The target is a NIPSNAP domain-containing protein from Terrabacteria group bacterium ANGP1.

Target sequence: MILVHQRYFAQPGLRDRVLDTRIEASRRLGELGVPRGRIWVPVGGEPGIDPAGLPDVIWECTYPDLAERERARAFQEGDQAFAAIRARQGTQLARWVREHYRLVE

Starting antibody Fv, with heavy (HC) and light (LC) chains each numbered sequentially: VH: EVQLVQSGAEVKKPGESLRISCKGSGYTTDDSLVSWVRQMPGKGLEWMGRIDLEYSAKNYSPSFQGHVTLSADKSISTAYLQWSSLKASDTAIYYCAREQYEGKKWLISWGQGTLVTVSS VL: DIQMTQSPSSLSASVGDRVTITCRASQSDDGILNWYQQKPGKAPKLLIYAISTLQSGVPSRFSGRLSGTDFTLTISSLQPEDFATYYCQQDYFTGVTFGQGTKVEIK

Computed backbone of the complex, before any changes:
């Protein structure tokens, strides 16, 4: 099982825009018939934790294997509506990180 | 079809400020993104940055970050590209390109270009 | 930051020739790859969206394809109006990058 984990860091004042746009992106994934994933927002950090390491929004999704992950990605990259949503999201981000993990149990 | 009209050619000296504009016809949709693209004489296309007309959210190419400012006035469907201090190396044609999603299709329109000449 | 390596930088061809232009992105995981045509003194014109989708009004002699890590634009039978400069462009959601261009000239 493959986990894709994306951390979004908003530009100043744009956290709500990043969240709304990510929700819109996940809705479009559902319309394409590919996994939507889940969206998370922080509920707070502990004192002394590096604030630069805390994302404003997380999107994550699991896939049975790498082949299914690549198939879903190809559908996303071929879709004009999804591309437009992603371009708009790009104007809202300071940075973002994508990570891939394998389930060990 | 959306038409983009850019402001006229400019002749400037180094150190001067400048703002050029890109206006969409008919006050078209609010979910538009405008990119600015530089083309230096005899050179290729260079993406400078992109702005969301609705919220004025923007991102810049690293090569242009801090050198230019993107802004917008959604009430008149207009995007702006601005320099606080021009350099001779800013001599180029500047294009705007407007991207929008309409009727489940992505559309792109280009302005005619604005020639900026910066010389002593 | 995504970089695009486009080849060749120029080529000479005759009317009726098959022409192929190649573009390689430094990253393959995201973004939409487009192809633009630009004639002297004119704004760029979108030919192909998302690797292989022809824009409305673009002749069928233009085609785009991905093979491995290489994106290609092919003109199957070059016409007089096709002598121009061609750019690949990758639109990655936090940025946009153009290839350096390929000038197609009359032989």
């Amino acid at each position: 099982m493959i986990l894709v984990h994306q951390r979004y860091f908003a530009q100043p004042g744009l956290r709500d825009r990043v969240l709304d746009t990510r929700i819109e992106a996940s809705r479009r994934l559902g319309e394409l018939g590919v996994p939507r994933g889940r969206i998370w927002v922080p509920v707070g950090g502990e004192p002394g934790i590096d604030p630069a390491g805390l994302p404003d929004v997380i999107w994550e999704c699991t896939y049975p294997d790498l082949a299914e992950r690549e198939r879903a990605r190809a559908f996303q990259e071929g879709d004009q509506a999804f591309a437009a949503i992603r371009a708009r999201q790009g104007t809202q981000l300071a940075r973002w990180v994508r990570e891939h993990y394998r389930l060990v149990e | 079809e959306v038409q983009l009209v850019q402001s006229g050619a400019e002749v400037k000296k180094p150190g001067e400020s400048l703002r050029i504009s890109c206006k969409g016809s008919g006050y078209t949709t609010d979910d538009s993104l405008v990119s600015w693209v530089r083309q230096m004489p005899g050179k290729g296309l260079e993406w400078m940055g992109r702005i969301d007309l609705e919220y004025s959210a923007k991102n810049y190419s690293p090569s242009f970050q801090g050198h230019v400012t993107l802004s917008a006035d959604k009430s008149i469907s207009t995007a702006y590209l601005q320099w606080s201090s021009l350099k001779a190396s800013d001599t180029a044609i500047y294009y705007c390109a407007r991207e929008q999603y309409e009727g489940k299709k992505w559309l792109i329109s280009w302005g005619q270009g604005t020639l900026v000449t910066v010389s002593s | 930051d995504i970089q695009m390596t486009q080849s060749p930088s120029s080529l000479s061809a005759s009317v009726g020739d098959r022409v192929t232009i190649t573009c390689r992105a430094s990253q393959s995981d995201d973004g939409i790859l487009n192809w633009y045509q630009q004639k002297p003194g004119k704004a760029p014109k979108l030919l192909i969206y998302a690797i292989s989708t022809l824009q409305s009004g673009v002749p069928s002699r233009f085609s785009g394809r991905l093979s491995g890590t290489d994106f290609t634009l092919t003109i199957s039978s070059l016409q007089p109006e096709d002598f121009a400069t061609y750019y690949c462009q990758q639109d990655y959601f936090t940025g946009v990058t153009f290839g350096q261009g390929t000038k197609v000239e009359i032989k």

All structures and binding changes described here are a computational model's predictions, not experimental observations.

## Trial 1: LC D30P and F93W

Swapping LC D30P and F93W into the starting design makes predicted affinity far lower. In the parent sequence, LC D30 in CDR-L1 forms a salt bridge with target R98, and LC F93 in CDR-L3 packs against target R86 and W96. Proline removes the charge and constrains the backbone, while tryptophan demands more room. Either could be responsible, but the variant has no reliable bound structure to inspect.

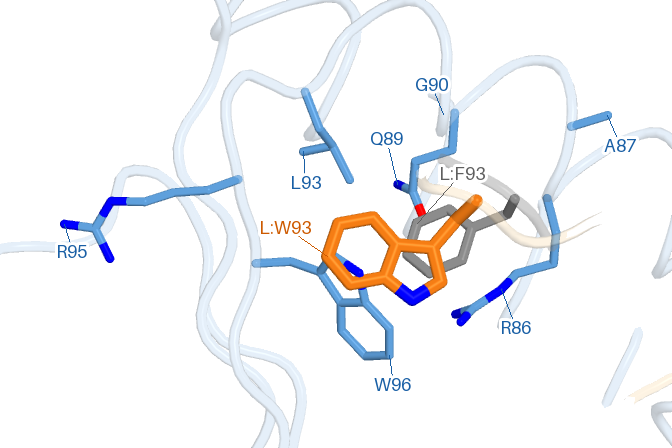
LC F93W is overlaid on the parent's pose near target R86 and W96, with the old side chain gray, the new one orange and target residues blue. Dashes in these pictures mark polar contacts in a single prediction; the description keeps to bonds found in a majority of the models.

## Trial 2: HC R50F and Y101D

Predicted affinity is far lower with HC R50F and Y101D. HC R50 in CDR-H2 rests against target T91, and HC Y101 in CDR-H3 covers target A81 and A84. These helical alanines offer a nonpolar surface that probably suits a ring better than a carboxylate. The model cannot place the variant with confidence, however, and the two effects remain entangled.

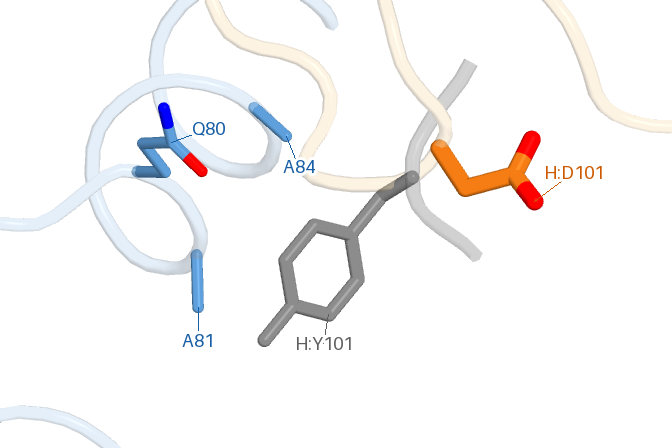
HC Y101D is overlaid on the parent's pose beside target Q80, A81 and A84.

## Trial 3: HC A57T and LC D30L

Combining HC A57T with LC D30L also gives far lower predicted affinity, and no dependable pose. HC A57 in CDR-H2 lies against target T91, where a branched side chain may crowd the contact. Leucine at LC 30 cannot keep the salt bridge to target R98. Both losses of this aspartate suggest that its charge matters, although neither tests it alone.

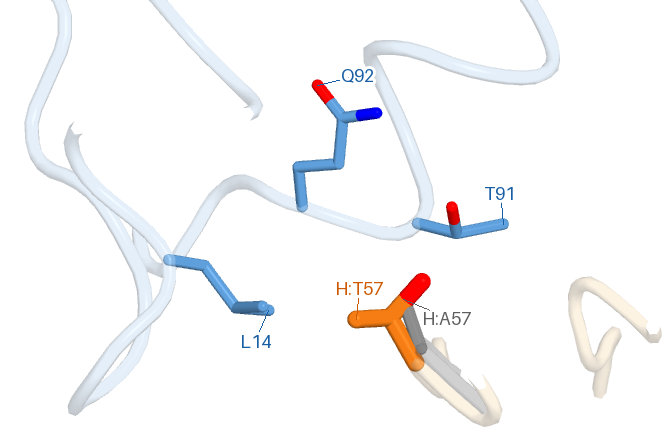
HC A57T is overlaid on the parent's pose near target L14, T91 and Q92.

## Trial 4: LC Y92D and F93G

The neighboring swaps LC Y92D and F93G leave predicted affinity far lower. LC Y92 only grazes target W96, whereas LC F93 packs against both R86 and W96 of the target. Removing two rings at once may strip too much surface from CDR-L3, but the binding geometry is too uncertain to confirm this. The starting design remains the parent sequence.

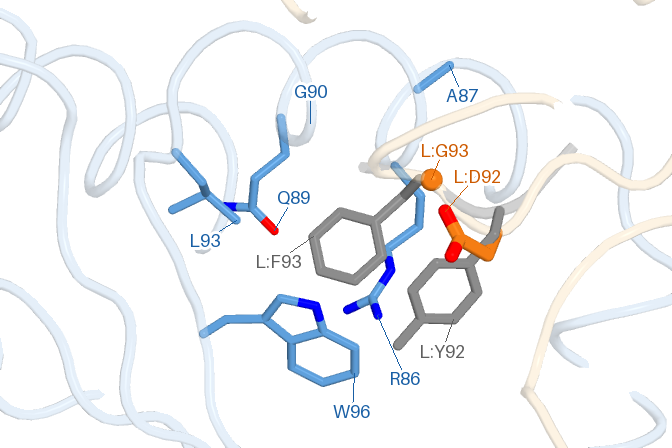
LC Y92D and F93G are overlaid on the parent's pose near target R86 and W96.

## Trial 5: HC Y55Q and LC Y92D

With HC Y55Q and LC Y92D, predicted affinity is far higher. Glutamine at HC 55 in CDR-H2 packs against target R17, as tyrosine did, so this contact does not require a ring. LC D92 gives up the faint contact with target W96 and finds no stable partner. Elsewhere, LC D30 gains a salt bridge to target R86, and LC I32 meets target Q80. The benefit may therefore come partly from the light chain settling differently, though neither swap can be credited alone. Both enter the parent sequence.

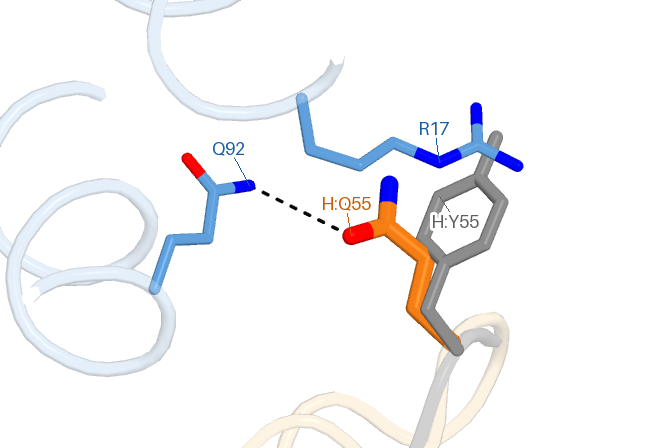
HC Y55Q is shown beside target R17 and Q92.

## Trial 6: HC Q55D and W106Y

HC Q55D together with W106Y results in far lower predicted affinity. In the parent sequence, HC Q55 contacts target R17, and HC W106 in CDR-H3 lies against target Q80. Aspartate shortens the first side chain and charges it, while tyrosine shrinks the second. With no trustworthy pose, this trial cannot say which change does the damage.

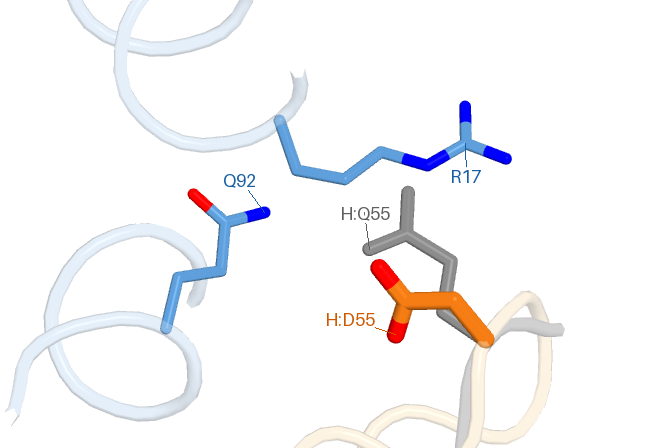
HC Q55D is overlaid on the parent's pose beside target R17 and Q92.

## Trial 7: HC D31I

The single swap HC D31I yields higher predicted affinity. The CDR-H1 aspartate forms a salt bridge with target R88, but it also sits close to the like charge of target E24. Isoleucine instead packs against target A84, I85 and R88, apparently trading a mixed electrostatic contact for a nonpolar fit along the helix. Target R88 still has an acidic partner, because HC D52 now pairs with it, and HC Q55 packs against it too. LC I32 and A50 lose contact with target Q80 and G78, respectively. The swap is carried forward.

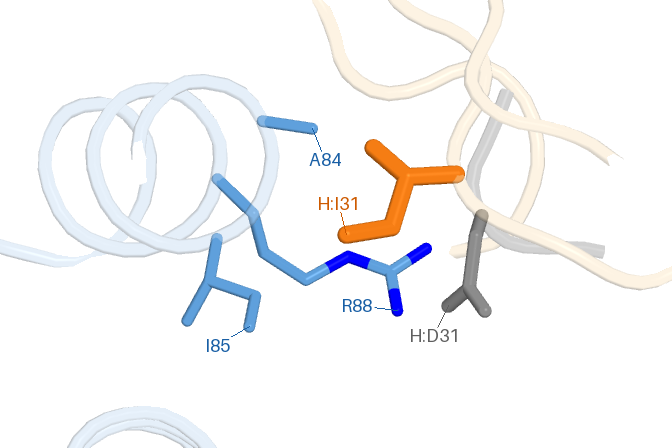
HC D31I is shown against target A84, I85 and R88.

## Trial 8: HC Q55D

On its own, HC Q55D makes predicted affinity far lower and leaves the complex poorly defined. HC Q55 now packs against target R17 and R88 and hydrogen-bonds to target Q92. An acid might seem attractive between two arginines, but aspartate may be too short to preserve these contacts and costly to remove from water. This swap could account for much of the loss in trial 6.

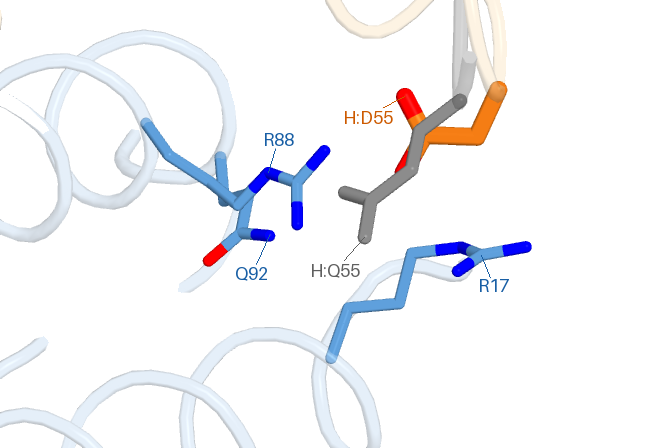
HC Q55D is overlaid on the parent's pose among target R17, R88 and Q92.

## Trial 9: HC A57E

Predicted affinity is far lower after HC A57E. The alanine packs against target T91, next to the backbone hydrogen bonds that HC K58 makes with target Q11 and T91. Such close approach probably leaves little room for a long, charged side chain. No convincing pose is available to check this, but crowding would also fit the threonine variant in trial 3.

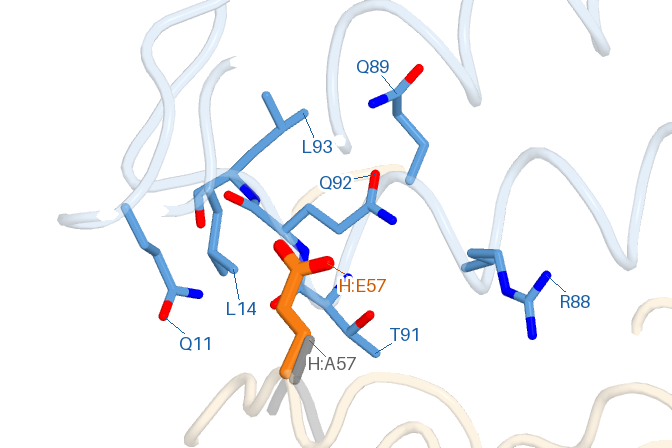
HC A57E is overlaid on the parent's pose near target Q11, L14, T91 and Q92.

## Trial 10: HC E99L and W106Y

HC E99L and W106Y leave predicted affinity essentially unchanged. In CDR-H3, HC E99 has no lasting target contact, whereas leucine reaches target A84. At HC 106, tyrosine keeps tryptophan's contact with target Q80 but loses the one with A84. LC A50 also regains target G78. A gain and a loss at target A84 may cancel, and the parent sequence stays as it is.

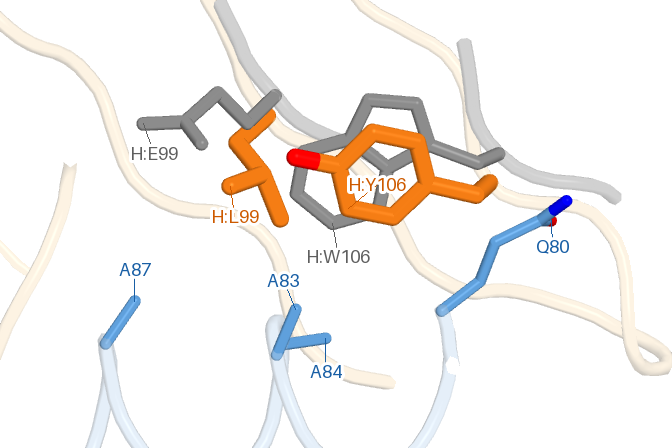
HC E99L and W106Y are shown beside target Q80, A83, A84 and A87.

## Trial 11: HC W106Y and LC I32T

Pairing HC W106Y with LC I32T gives far lower predicted affinity, with no secure placement on the target. HC W106 covers target Q80 and A84, while LC I32 in CDR-L1 packs against target E77 and A83. Both replacements reduce the nonpolar surface facing this stretch. Trial 10 casts suspicion on the threonine, but HC L99 may have compensated for the tyrosine there.

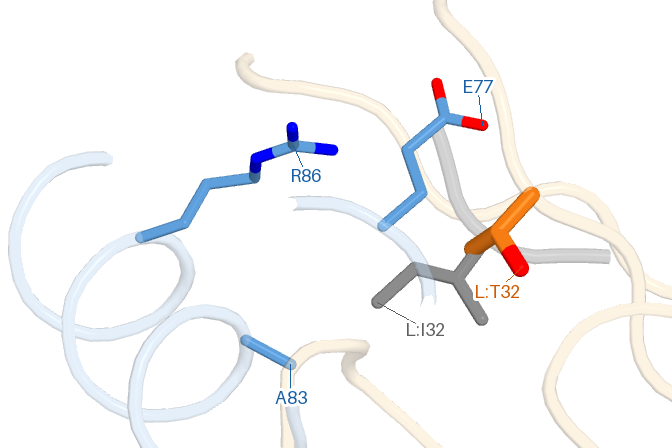
LC I32T is overlaid on the parent's pose near target E77, A83 and R86.

## Trial 12: HC E99L and LC F93G

Predicted affinity is higher with HC E99L and LC F93G. Leucine again reaches target A84, where glutamate offered no stable contact. LC F93 packs against target Y8, R86, Q89 and W96, while glycine only brushes target R86, A87 and G90, so local packing does not explain the gain.

Removing the ring may let the antibody shift. The HC D30 backbone now hydrogen-bonds to target R88, and HC Y101 reaches target I85, although HC D30 nears the acidic target E24 and HC I31 leaves target A84. Both swaps join the parent sequence, with their separate contributions unknown. LC D92 and G93, unfavorable together in trial 4, are thus accommodated once the heavy chain has changed.

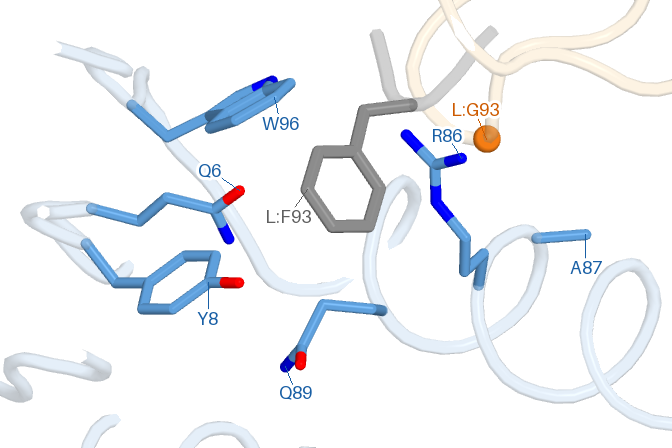
LC F93G is shown near target Y8, R86, Q89 and W96.

## Trial 13: LC D29S and T94L

LC D29S and T94L make no appreciable difference to predicted affinity. Serine in CDR-L1 removes a like-charge approach to target E77 and retains only a light touch. Leucine in CDR-L3 keeps threonine's contact with target W96 and adds target L93, while HC N59 gains a hydrogen bond to the backbone of target G90. The contacts look favorable and do not explain the flat result. Neither swap is kept.

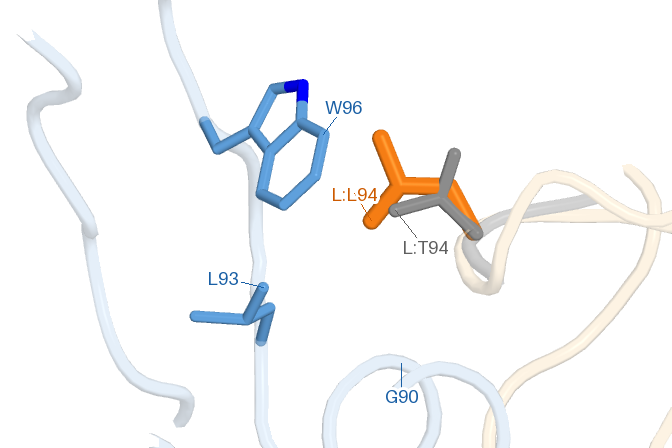
LC T94L is shown beside target G90, L93 and W96.

## Trial 14: HC I31K and LC A50N

With HC I31K and LC A50N, predicted affinity is lower. Lysine replaces packing against target I85 and R88 with a positive charge close to that arginine. The HC D30 backbone bond to target R88 and the HC Y101 contact with target I85 also disappear. In CDR-L2, asparagine exchanges alanine's contact with target G78 for a hydrogen bond to the target E77 backbone. Repulsion and lost packing at HC 31 are a plausible cause, though not an isolated one, and the parent sequence stands.

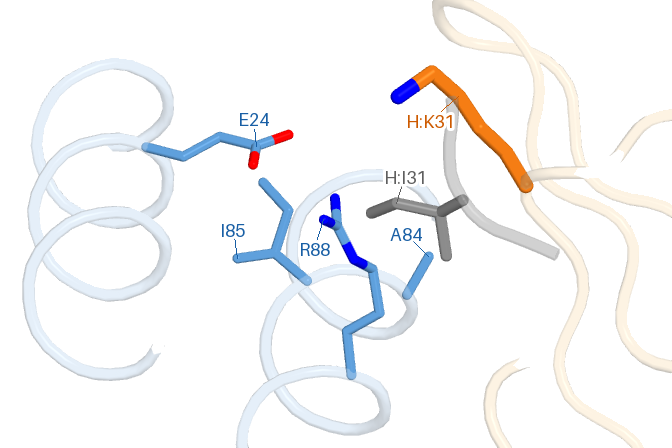
HC I31K is shown near target E24, A84, I85 and R88.

## Trial 15: HC R50V

After HC R50V, predicted affinity is about the same. Arginine packs against target A87 and T91, while valine keeps only T91. HC N59 trades packing on target T91 for hydrogen bonds to the backbone of target G90 and L93, and HC I31 regains target A84. Meanwhile, HC Y101 loses target I85, and HC K104 loses its salt bridge to target E31. These changes appear to balance, suggesting that the charge at HC 50 is dispensable. The swap is not carried forward.

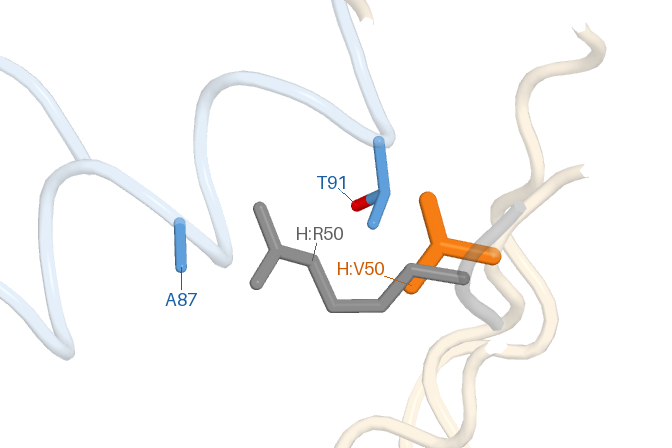
HC R50V is shown beside target A87 and T91.

## The resulting design

The best design comes from trial 12 and carries HC D31I, Y55Q and E99L with LC Y92D and F93G. Its predicted affinity is far higher than that of the starting design, and its interface is modeled with confidence.

Final sequence: VH: EVQLVQSGAEVKKPGESLRISCKGSGYTTDISLVSWVRQMPGKGLEWMGRIDLEQSAKNYSPSFQGHVTLSADKSISTAYLQWSSLKASDTAIYYCARLQYEGKKWLISWGQGTLVTVSS VL: DIQMTQSPSSLSASVGDRVTITCRASQSDDGILNWYQQKPGKAPKLLIYAISTLQSGVPSRFSGRLSGTDFTLTISSLQPEDFATYYCQQDDGTGVTFGQGTKVEIK

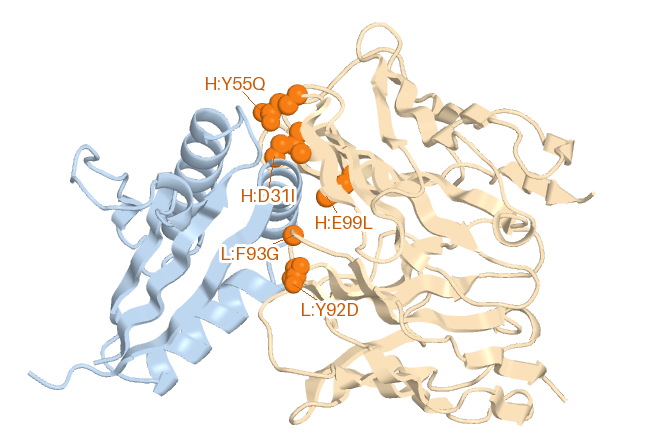
The final complex is shown with the target pale blue, the binder pale orange and side chains that differ from the start as orange spheres.

The predictions favor nonpolar coverage of the target's helical surface from Q80 to T91, supplied by HC I31, L33, L99, Y101 and W106 and by LC I32. Acidic partners meet the target's arginines: HC D30 and D52 pair with R88, and LC D30 pairs with R86 and R98. CDR-H2 is best served by a neutral glutamine at HC 55, which reaches target R17, R88 and Q92, and a small alanine at HC 57, beside the backbone hydrogen bonds of HC K58. CDR-L3 can do without rings at LC 92 and 93, but only in a suitable background.

The clearest things to avoid are aspartate at HC 55 and glutamate at HC 57, each of which sharply lowers predicted affinity alone. Paired swaps also argue, less firmly, against lysine at HC 31, aspartate at HC 101, threonine at LC 32 and loss of the acid at LC 30.